Side-chain substitutions in a minibinder against a bacterial response regulatory domain

The target is a response regulatory domain-containing protein from unclassified Elusimicrobiota, possibly a single domain of it: MAFFSTPKRLKPLILHIDDSEDVLMVTEVMLKQVGLDVIGSPRPDEMIPLAEKHGPDLILLDVLMPDVSGYIVCRRLKDNAKTKAIPVIMATSEDTVKDIEKALSYYGANEYIIKPFTVEKLKAKIAKFLTLPDS

The starting design is an 83-residue minibinder: SSAENVAQMRRLLELLLDGAEYGITPDELAALVAEIEAFREQVRGERLSPKQARDHESVFRNLEAQIADVRESIRERQRRARQ

In silico complex, binder last:
Amino acid sequence: MAFFSTPKRLKPLILHIDDSEDVLMVTEVMLKQVGLDVIGSPRPDEMIPLAEKHGPDLILLDVLMPDVSGYIVCRRLKDNAKTKAIPVIMATSEDTVKDIEKALSYYGANEYIIKPFTVEKLKAKIAKFLTLPDS
Amino acid sequence: SSAENVAQMRRLLELLLDGAEYGITPDELAALVAEIEAFREQVRGERLSPKQARDHESVFRNLEAQIADVRESIRERQRRARQ
């Protein structure tokens, strides 16, 4: 129930960047299950253009990608006036979670989620930033 | 083929999530788990690039996590029914 403002769209929109098309597929299925829309891209260089074009309500961003760290991409989002207000959840592994405090403070990420994540874990993390549709 | 594998992964994930939502029985879950395991073994026998293999394995790890959540849900339901 929204008490403060009219949402800018009926279904919140997630932008998801991960170099694995299989992970993009899995996440799309899970997000659709909980009433959210998603734009997925395997290319980190598409992050800023897509975020500016679509104005997503939240960004889900993989940490480990072959050519660029998701942390660097997150920093770029937060340094960009058009995108810095968009919440960013970093998708990380157990192997990299030890440095999470640095990731949040230094790179500006708003939250993290540890892979593999279930529908319930994903829903809980997104709910910290968005009012989820009734399902 | 890789495209066929992705389509099958999507189908299995959708079946698992739908089953969790609509109250899959232990026998139904066991059958679905057996199907997932058979598919995983089939994929291991394929010639995949290192990237394809890593990507497919990420999906199987996600399916394992979803199965664990569904099993716990079933155990909790059964425990309550005995009360």

The target site centres on a helix bearing nonpolar Met25, Val26, Val29 and Met30, with acidic Asp19 and Asp22 toward one end and Gln33 at the other. Alongside, a loop carrying Pro116, Phe117 and Thr118 leads into Val119 and Glu120. The binder meets this surface with helices 1 and 3. All structures and binding effects described here are computed, not measured.

Step 1. D69N neutralizes a helix 3 aspartate that rests against target Thr118 and hydrogen-bonds to it. The modelled interaction gets much weaker. Asn69 bonds to target Glu120 instead, and binder Leu17 loses touch with target Met30. These changes do not clearly explain so large an effect. The starting design remains the running best.

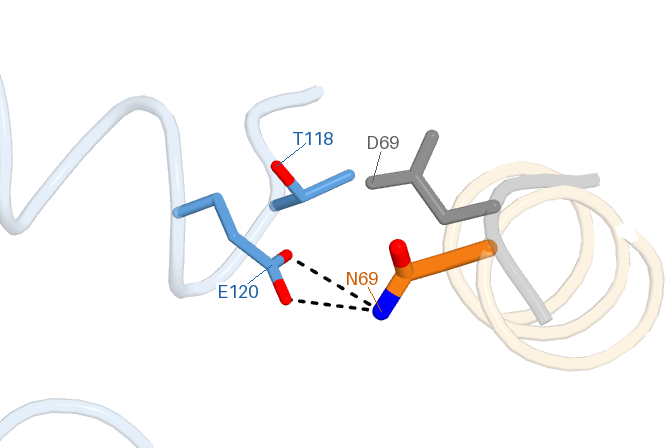
D69N beside target Thr118 and Glu120, with the old side chain gray, the new one orange and target residues blue. Each close-up shows one of several predicted models, with close polar atoms joined by dashes; some don't hold up in repeat predictions, and the text doesn't count them.

Step 2. L17M alters a helix 1 leucine lying against target Met30 and Val119, while D55N replaces a helix 3 aspartate that hydrogen-bonds to target Ser20 near the like-charged Asp22. Together they weaken the modelled interaction sharply and are dropped. Met17 adds contacts with target Val29 and Gln33, and Asn55 keeps its hydrogen bond without the charge repulsion. The contacts therefore offer no explanation, and neither substitution can be singled out.

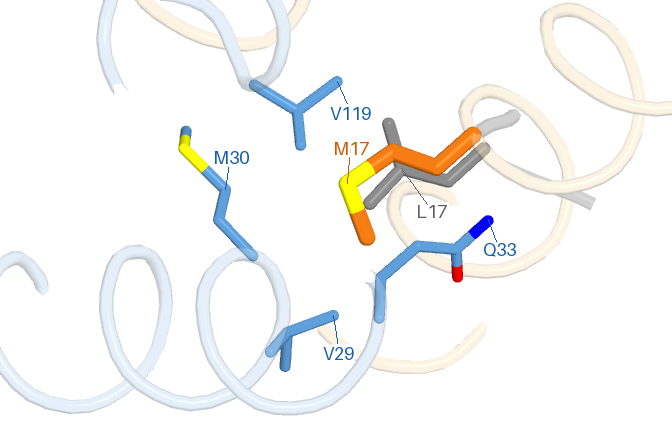
L17M with target Val29, Met30, Gln33 and Val119.

Step 3. D55E lengthens that same aspartate, and H56F replaces the neighbouring histidine, which hydrogen-bonds to target Asp22. The modelled interaction is far weaker, so neither is kept. Glu55 stays near the like charge but no longer bonds to Ser20, and Phe56 only grazes Asp22. Losing a polar partner for this carboxylate may matter, although the two effects cannot be separated.

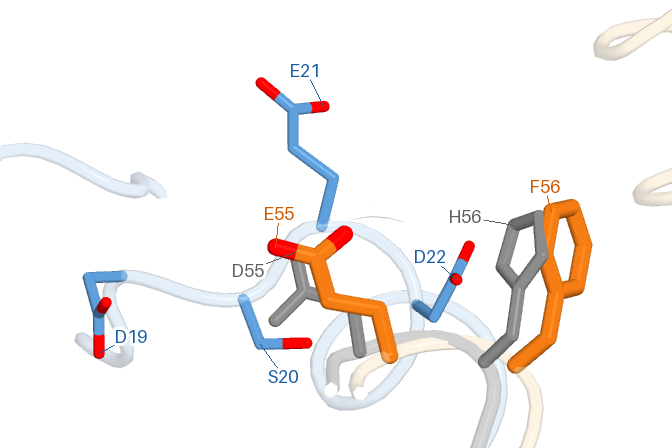
D55E and H56F near target Asp19, Ser20, Glu21 and Asp22.

Step 4. N62M replaces a helix 3 asparagine that touches target Val26 and hydrogen-bonds to the backbone of Phe117. The modelled interaction gets stronger, and this design becomes the running best. Met62 gives up the hydrogen bond and settles among target Val26, Met30, Pro116 and Phe117. Such hydrophobic surroundings probably suit a nonpolar side chain better than an amide.

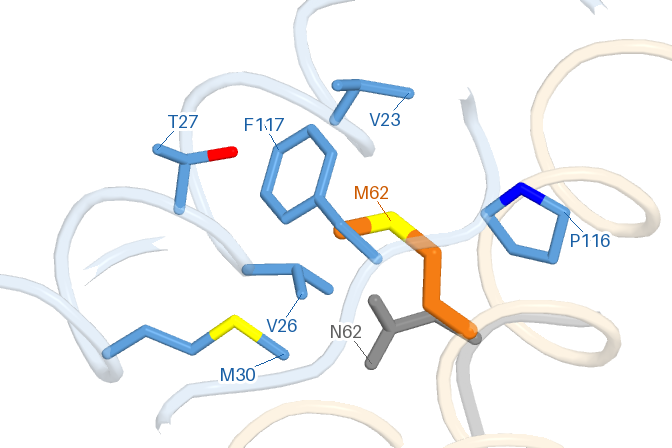
N62M among target Val23, Val26, Thr27, Met30, Pro116 and Phe117.

Step 5. M62V puts a short, branched side chain into the patch that methionine occupies. The modelled interaction is essentially unchanged. Val62 scarcely reaches the same target residues, and binder Ala65 loses contact with Pro116. Nonpolar character thus seems to matter more here than length. Met62 stays.

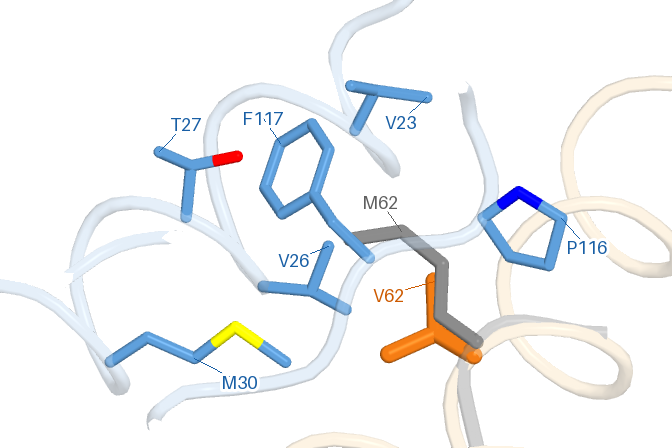
M62V with target Val26, Met30, Pro116 and Phe117.

Step 6. R10Y removes a helix 1 arginine that lies along target Met25 and Val29 and forms a salt bridge with target Glu28. The modelled interaction gets weaker, and Arg10 is retained. Tyr10 preserves the nonpolar contacts but cannot supply the salt bridge, which is the likely cost. Elsewhere, binder Met62 leaves Pro116, and new contacts from binder Val6, Leu13 and Val59 evidently fail to compensate.

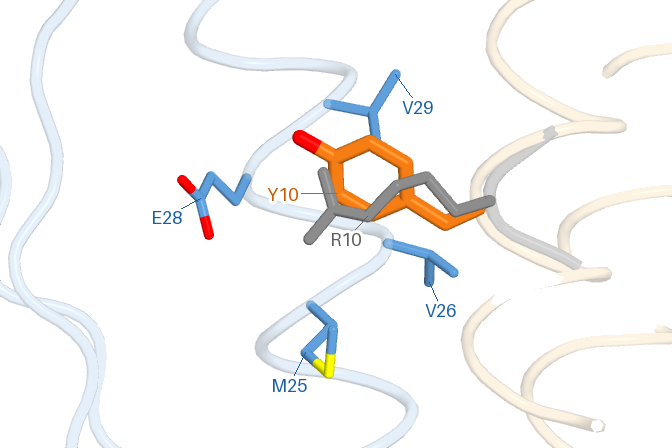
R10Y beside target Met25, Val26, Glu28 and Val29.

Step 7. E28R reverses the charge of the binder's own Glu28, on helix 2 and without a lasting target contact, while D69F replaces the aspartate bonded to target Thr118. The modelled interaction strengthens, and both enter the running best. Arg28 makes no persistent contact either. Phe69 leans on target Glu120, which also gains a hydrogen bond from binder Gln66. Making the binder less negative may help against this acidic site, but neither substitution can take sole credit.

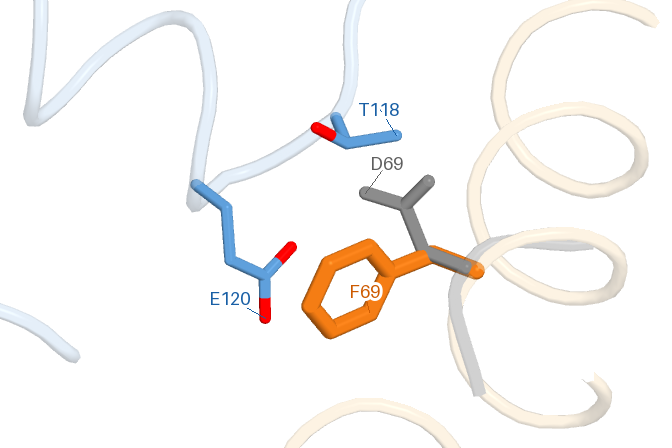
D69F with target Thr118 and Glu120.

Step 8. L17K introduces a charge where leucine now touches target Val29, Met30, Gln33 and Val119. A large loss in the modelled interaction follows, so Leu17 stays. Lys17 finds no stable partner and the binder shifts: its Glu21 releases target Gln33, and its Lys51 leaves target Asp19 for Asp62 and Leu64. The mostly hydrophobic patch probably cannot accommodate a buried charge.

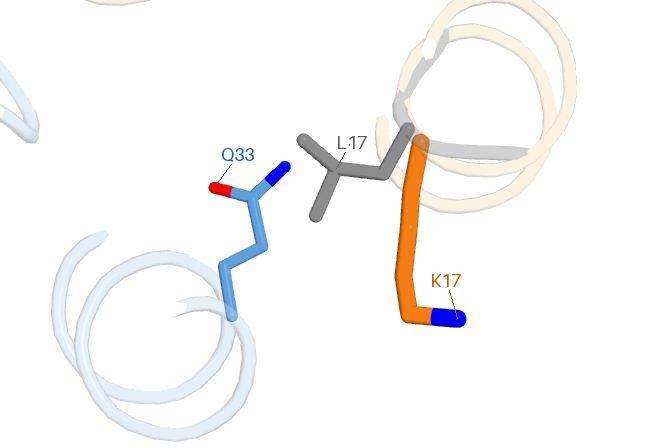
L17K near target Gln33, with the old binder superimposed on the new pose.

Step 9. L13K replaces a helix 1 leucine resting on target Val26 and Val29, and V59I enlarges a helix 3 valine touching target Asp22 and Val26. The modelled interaction gets far weaker, and both are discarded. The binder's placement is too uncertain to assign new contacts. A charge facing valines is a plausible cause, as is crowding at position 59.

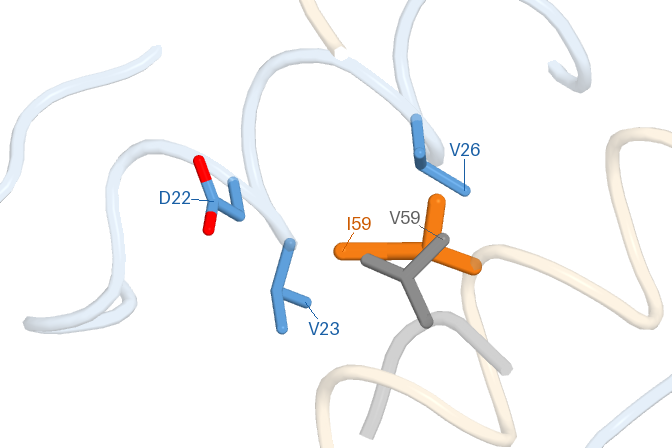
V59I beside target Asp22, Val23 and Val26.

Step 10. E21A shortens the helix 1 glutamate that hydrogen-bonds to target Gln33, and R75A shortens a helix 3 arginine with no consistent target contact. The modelled interaction holds about level. Ala21 only brushes Gln33 and Ala75 remains uninvolved, suggesting that this peripheral hydrogen bond is dispensable. The running best is unchanged.

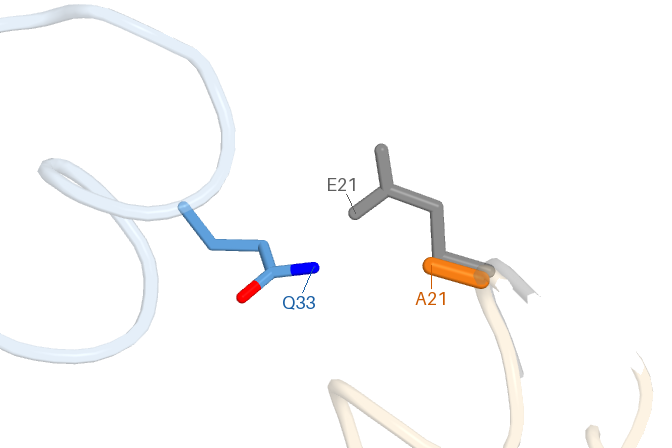
E21A opposite target Gln33.

Step 11. V59G removes the binder side chain touching target Asp22 and Val26, while R61D reverses the charge of a helix 3 residue lying against target Pro116. The modelled interaction gets stronger, and the pair is carried forward. Gly59 makes little contact, and Asp61 still meets Pro116. Binder Val6, Met9 and His56 gain packing against target Glu21, Met25 and Asp22, respectively, while binder Leu17 leaves Val119 and Asp55 loses its bond to Ser20. Less bulk at position 59 may let the helices settle differently, though this step does not isolate that effect.

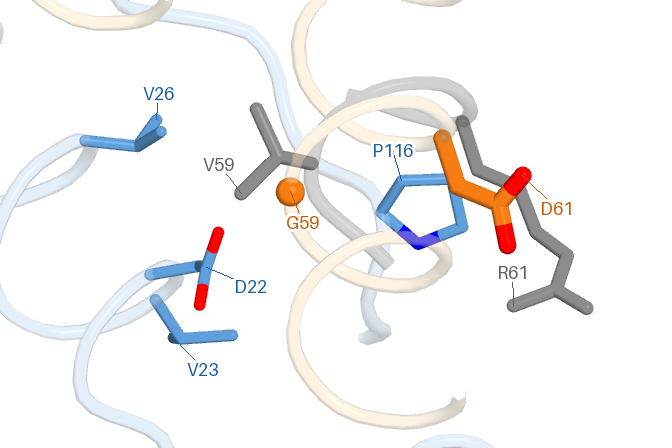
V59G and R61D with target Asp22, Val23, Val26 and Pro116.

Step 12. H56N replaces the histidine that touches and hydrogen-bonds to target Asp22. Q66H replaces a helix 3 glutamine that contacts target Thr118 and bonds to Glu120 and the Val119 backbone. The pair leaves the modelled interaction much weaker and is set aside. Asn56 bonds to Asp22 only through the backbone. His66 keeps Thr118 and Val119 and reaches Met30, but loses Glu120. Poorer fit at either position could be responsible.

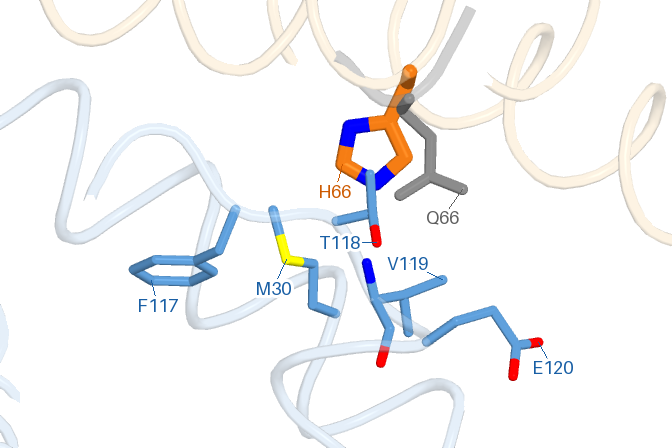
Q66H among target Met30, Phe117, Thr118, Val119 and Glu120.

Step 13. R10F places a nonpolar ring where arginine spans target Met25, Val29 and Glu28. The modelled interaction weakens greatly, and Arg10 again stays. No reliable binding arrangement emerges. Together with the tyrosine result, this suggests a need for a flexible, positively charged side chain that can reach Glu28.

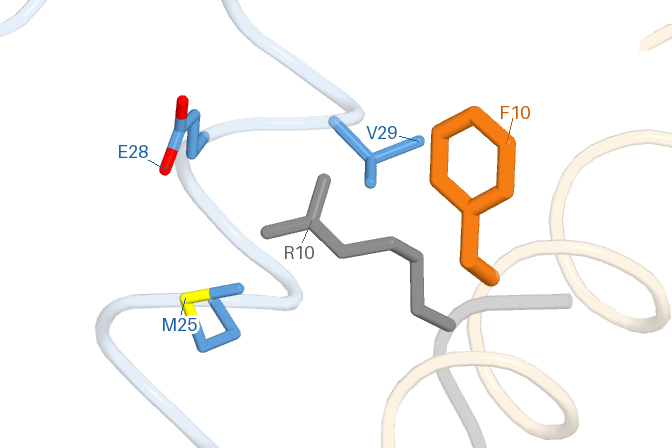
R10F near target Met25, Glu28 and Val29.

Step 14. D61R and F69D restore the original binder residues at positions now touching target Pro116 and Glu120, respectively. Little changes in the modelled interaction, and the running best stands. Arg61 contacts Pro116, Asp69 returns to Thr118, and binder Gln66 loses its bond to Glu120. Unless the effects cancel, neither Asp61 nor Phe69 is essential, nor is that hydrogen bond.

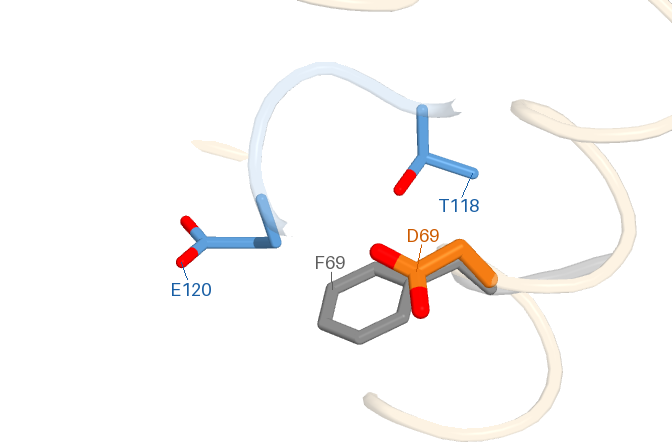
F69D beside target Thr118 and Glu120.

Step 15. R54Q neutralizes a helix 3 arginine with no sustained target contact, and Q66L replaces the glutamine engaging target Thr118, Val119 and Glu120. The modelled interaction gets much weaker, so both are dropped. Gln54 stays uninvolved, but Leu66 moves to target Val29 and Met30, and binder Arg10 loses its salt bridge. Leucine cannot hydrogen-bond to the Val119 backbone through its side chain, which may let the binder slip, although R54Q could also contribute.

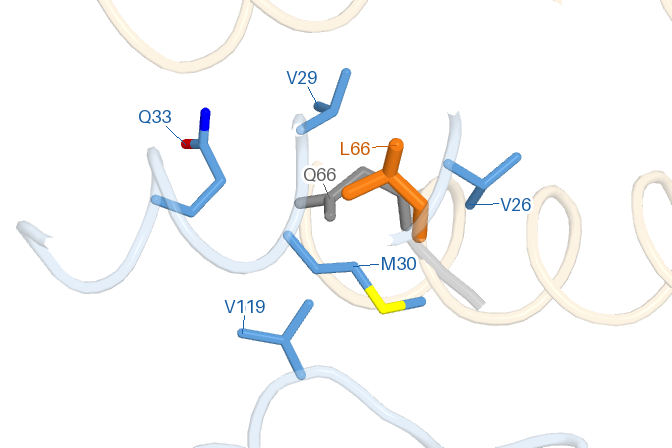
Q66L with target Val26, Val29, Met30, Gln33 and Val119, the old binder superimposed on the new pose.

Step 16. L17T substitutes a small polar residue for the leucine now contacting target Met30 and Gln33. The result is a far weaker modelled interaction, and leucine is kept. Thr17 reaches only Gln33, while binder Glu21 loses its hydrogen bond and Gln66 loses Thr118 and Glu120. Threonine is probably too short and polar to cover Met30 and steady this end of the interface.

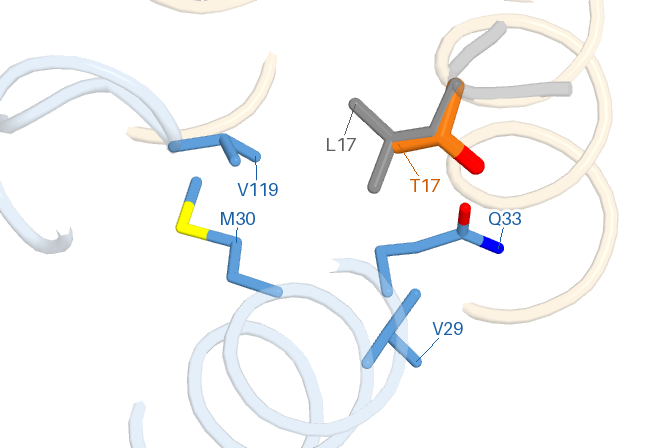
L17T among target Val29, Met30, Gln33 and Val119.

Step 17. V6R and M9A alter helix 1 residues that both touch target Met25, with Val6 also meeting target Glu21. The modelled interaction stays about the same, and neither is adopted. Arg6 keeps Glu21 and forms a salt bridge with target Asp22, while Ala9 hardly reaches Met25. The new charge pair may offset the lost packing, or both may matter little.

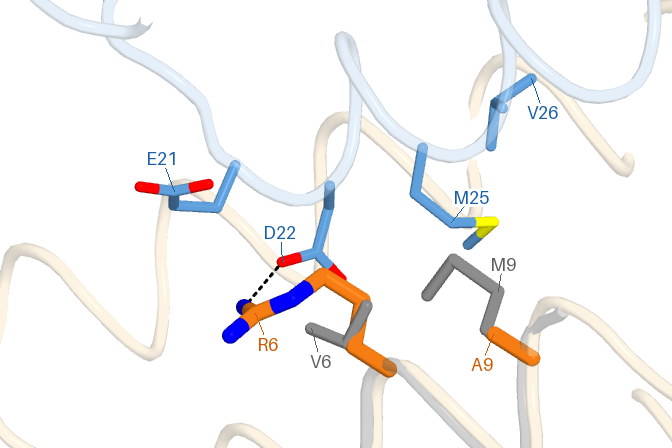
V6R and M9A with target Glu21, Asp22, Met25 and Val26.

Step 18. M9L changes the binder methionine against target Met25, and D61R changes the aspartate against target Pro116. There is no appreciable change in the modelled interaction, so the running best remains. Leu9 touches both Met25 and Asp22, and Arg61 maintains the Pro116 contact. Position 61 again appears to tolerate either charge, which indirectly points to Gly59 as the more likely contributor in step 11.

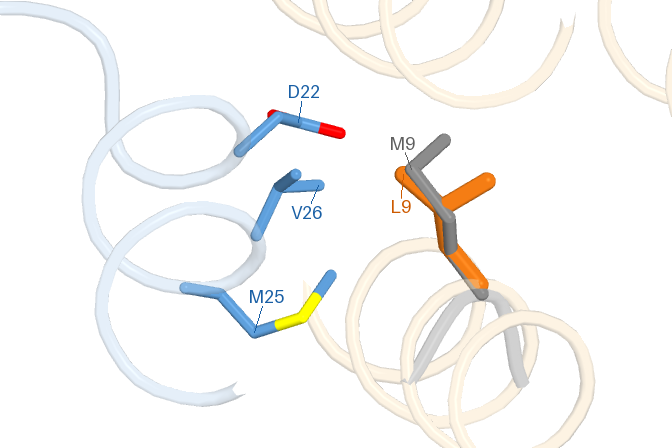
M9L beside target Asp22, Met25 and Val26.

The best design overall comes from step 11 and carries E28R, V59G, R61D, N62M and D69F. Its modelled interaction is far stronger than that of the starting design, and its interface is predicted with confidence.

The final sequence is: SSAENVAQMRRLLELLLDGAEYGITPDRLAALVAEIEAFREQVRGERLSPKQARDHESGFDMLEAQIAFVRESIRERQRRARQ

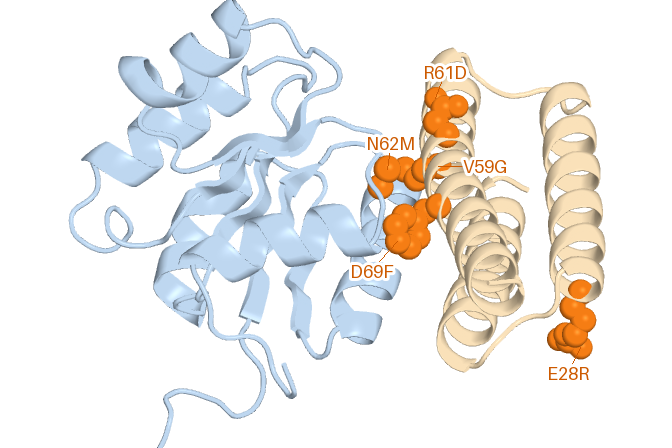
The final complex, with the target pale blue, the binder pale orange and side chains that differ from the start as orange spheres.

For this target, the predictions favor a nonpolar centre bordered by specific polar contacts. Binder position 62 prefers a hydrophobic side chain, methionine or valine, facing target Val26, Met30, Pro116 and Phe117. Position 17 favors leucine against target Met30, and position 10 favors arginine, which combines nonpolar packing with a salt bridge to target Glu28. Evidence from paired substitutions, and so less certain, supports Leu13 over the target's valines, a small residue at 59, His56 against target Asp22 and Gln66 at the target's Val119 backbone. Asp55 is also best left alone, though its role is unclear.

Binder positions 6, 9, 21 and 61 appear more tolerant, and position 69 accepts aspartate or phenylalanine. The predictions argue against aromatic rings at 10, lysine or threonine at 17, asparagine at 69 and, more tentatively, a charge at 13 or leucine at 66.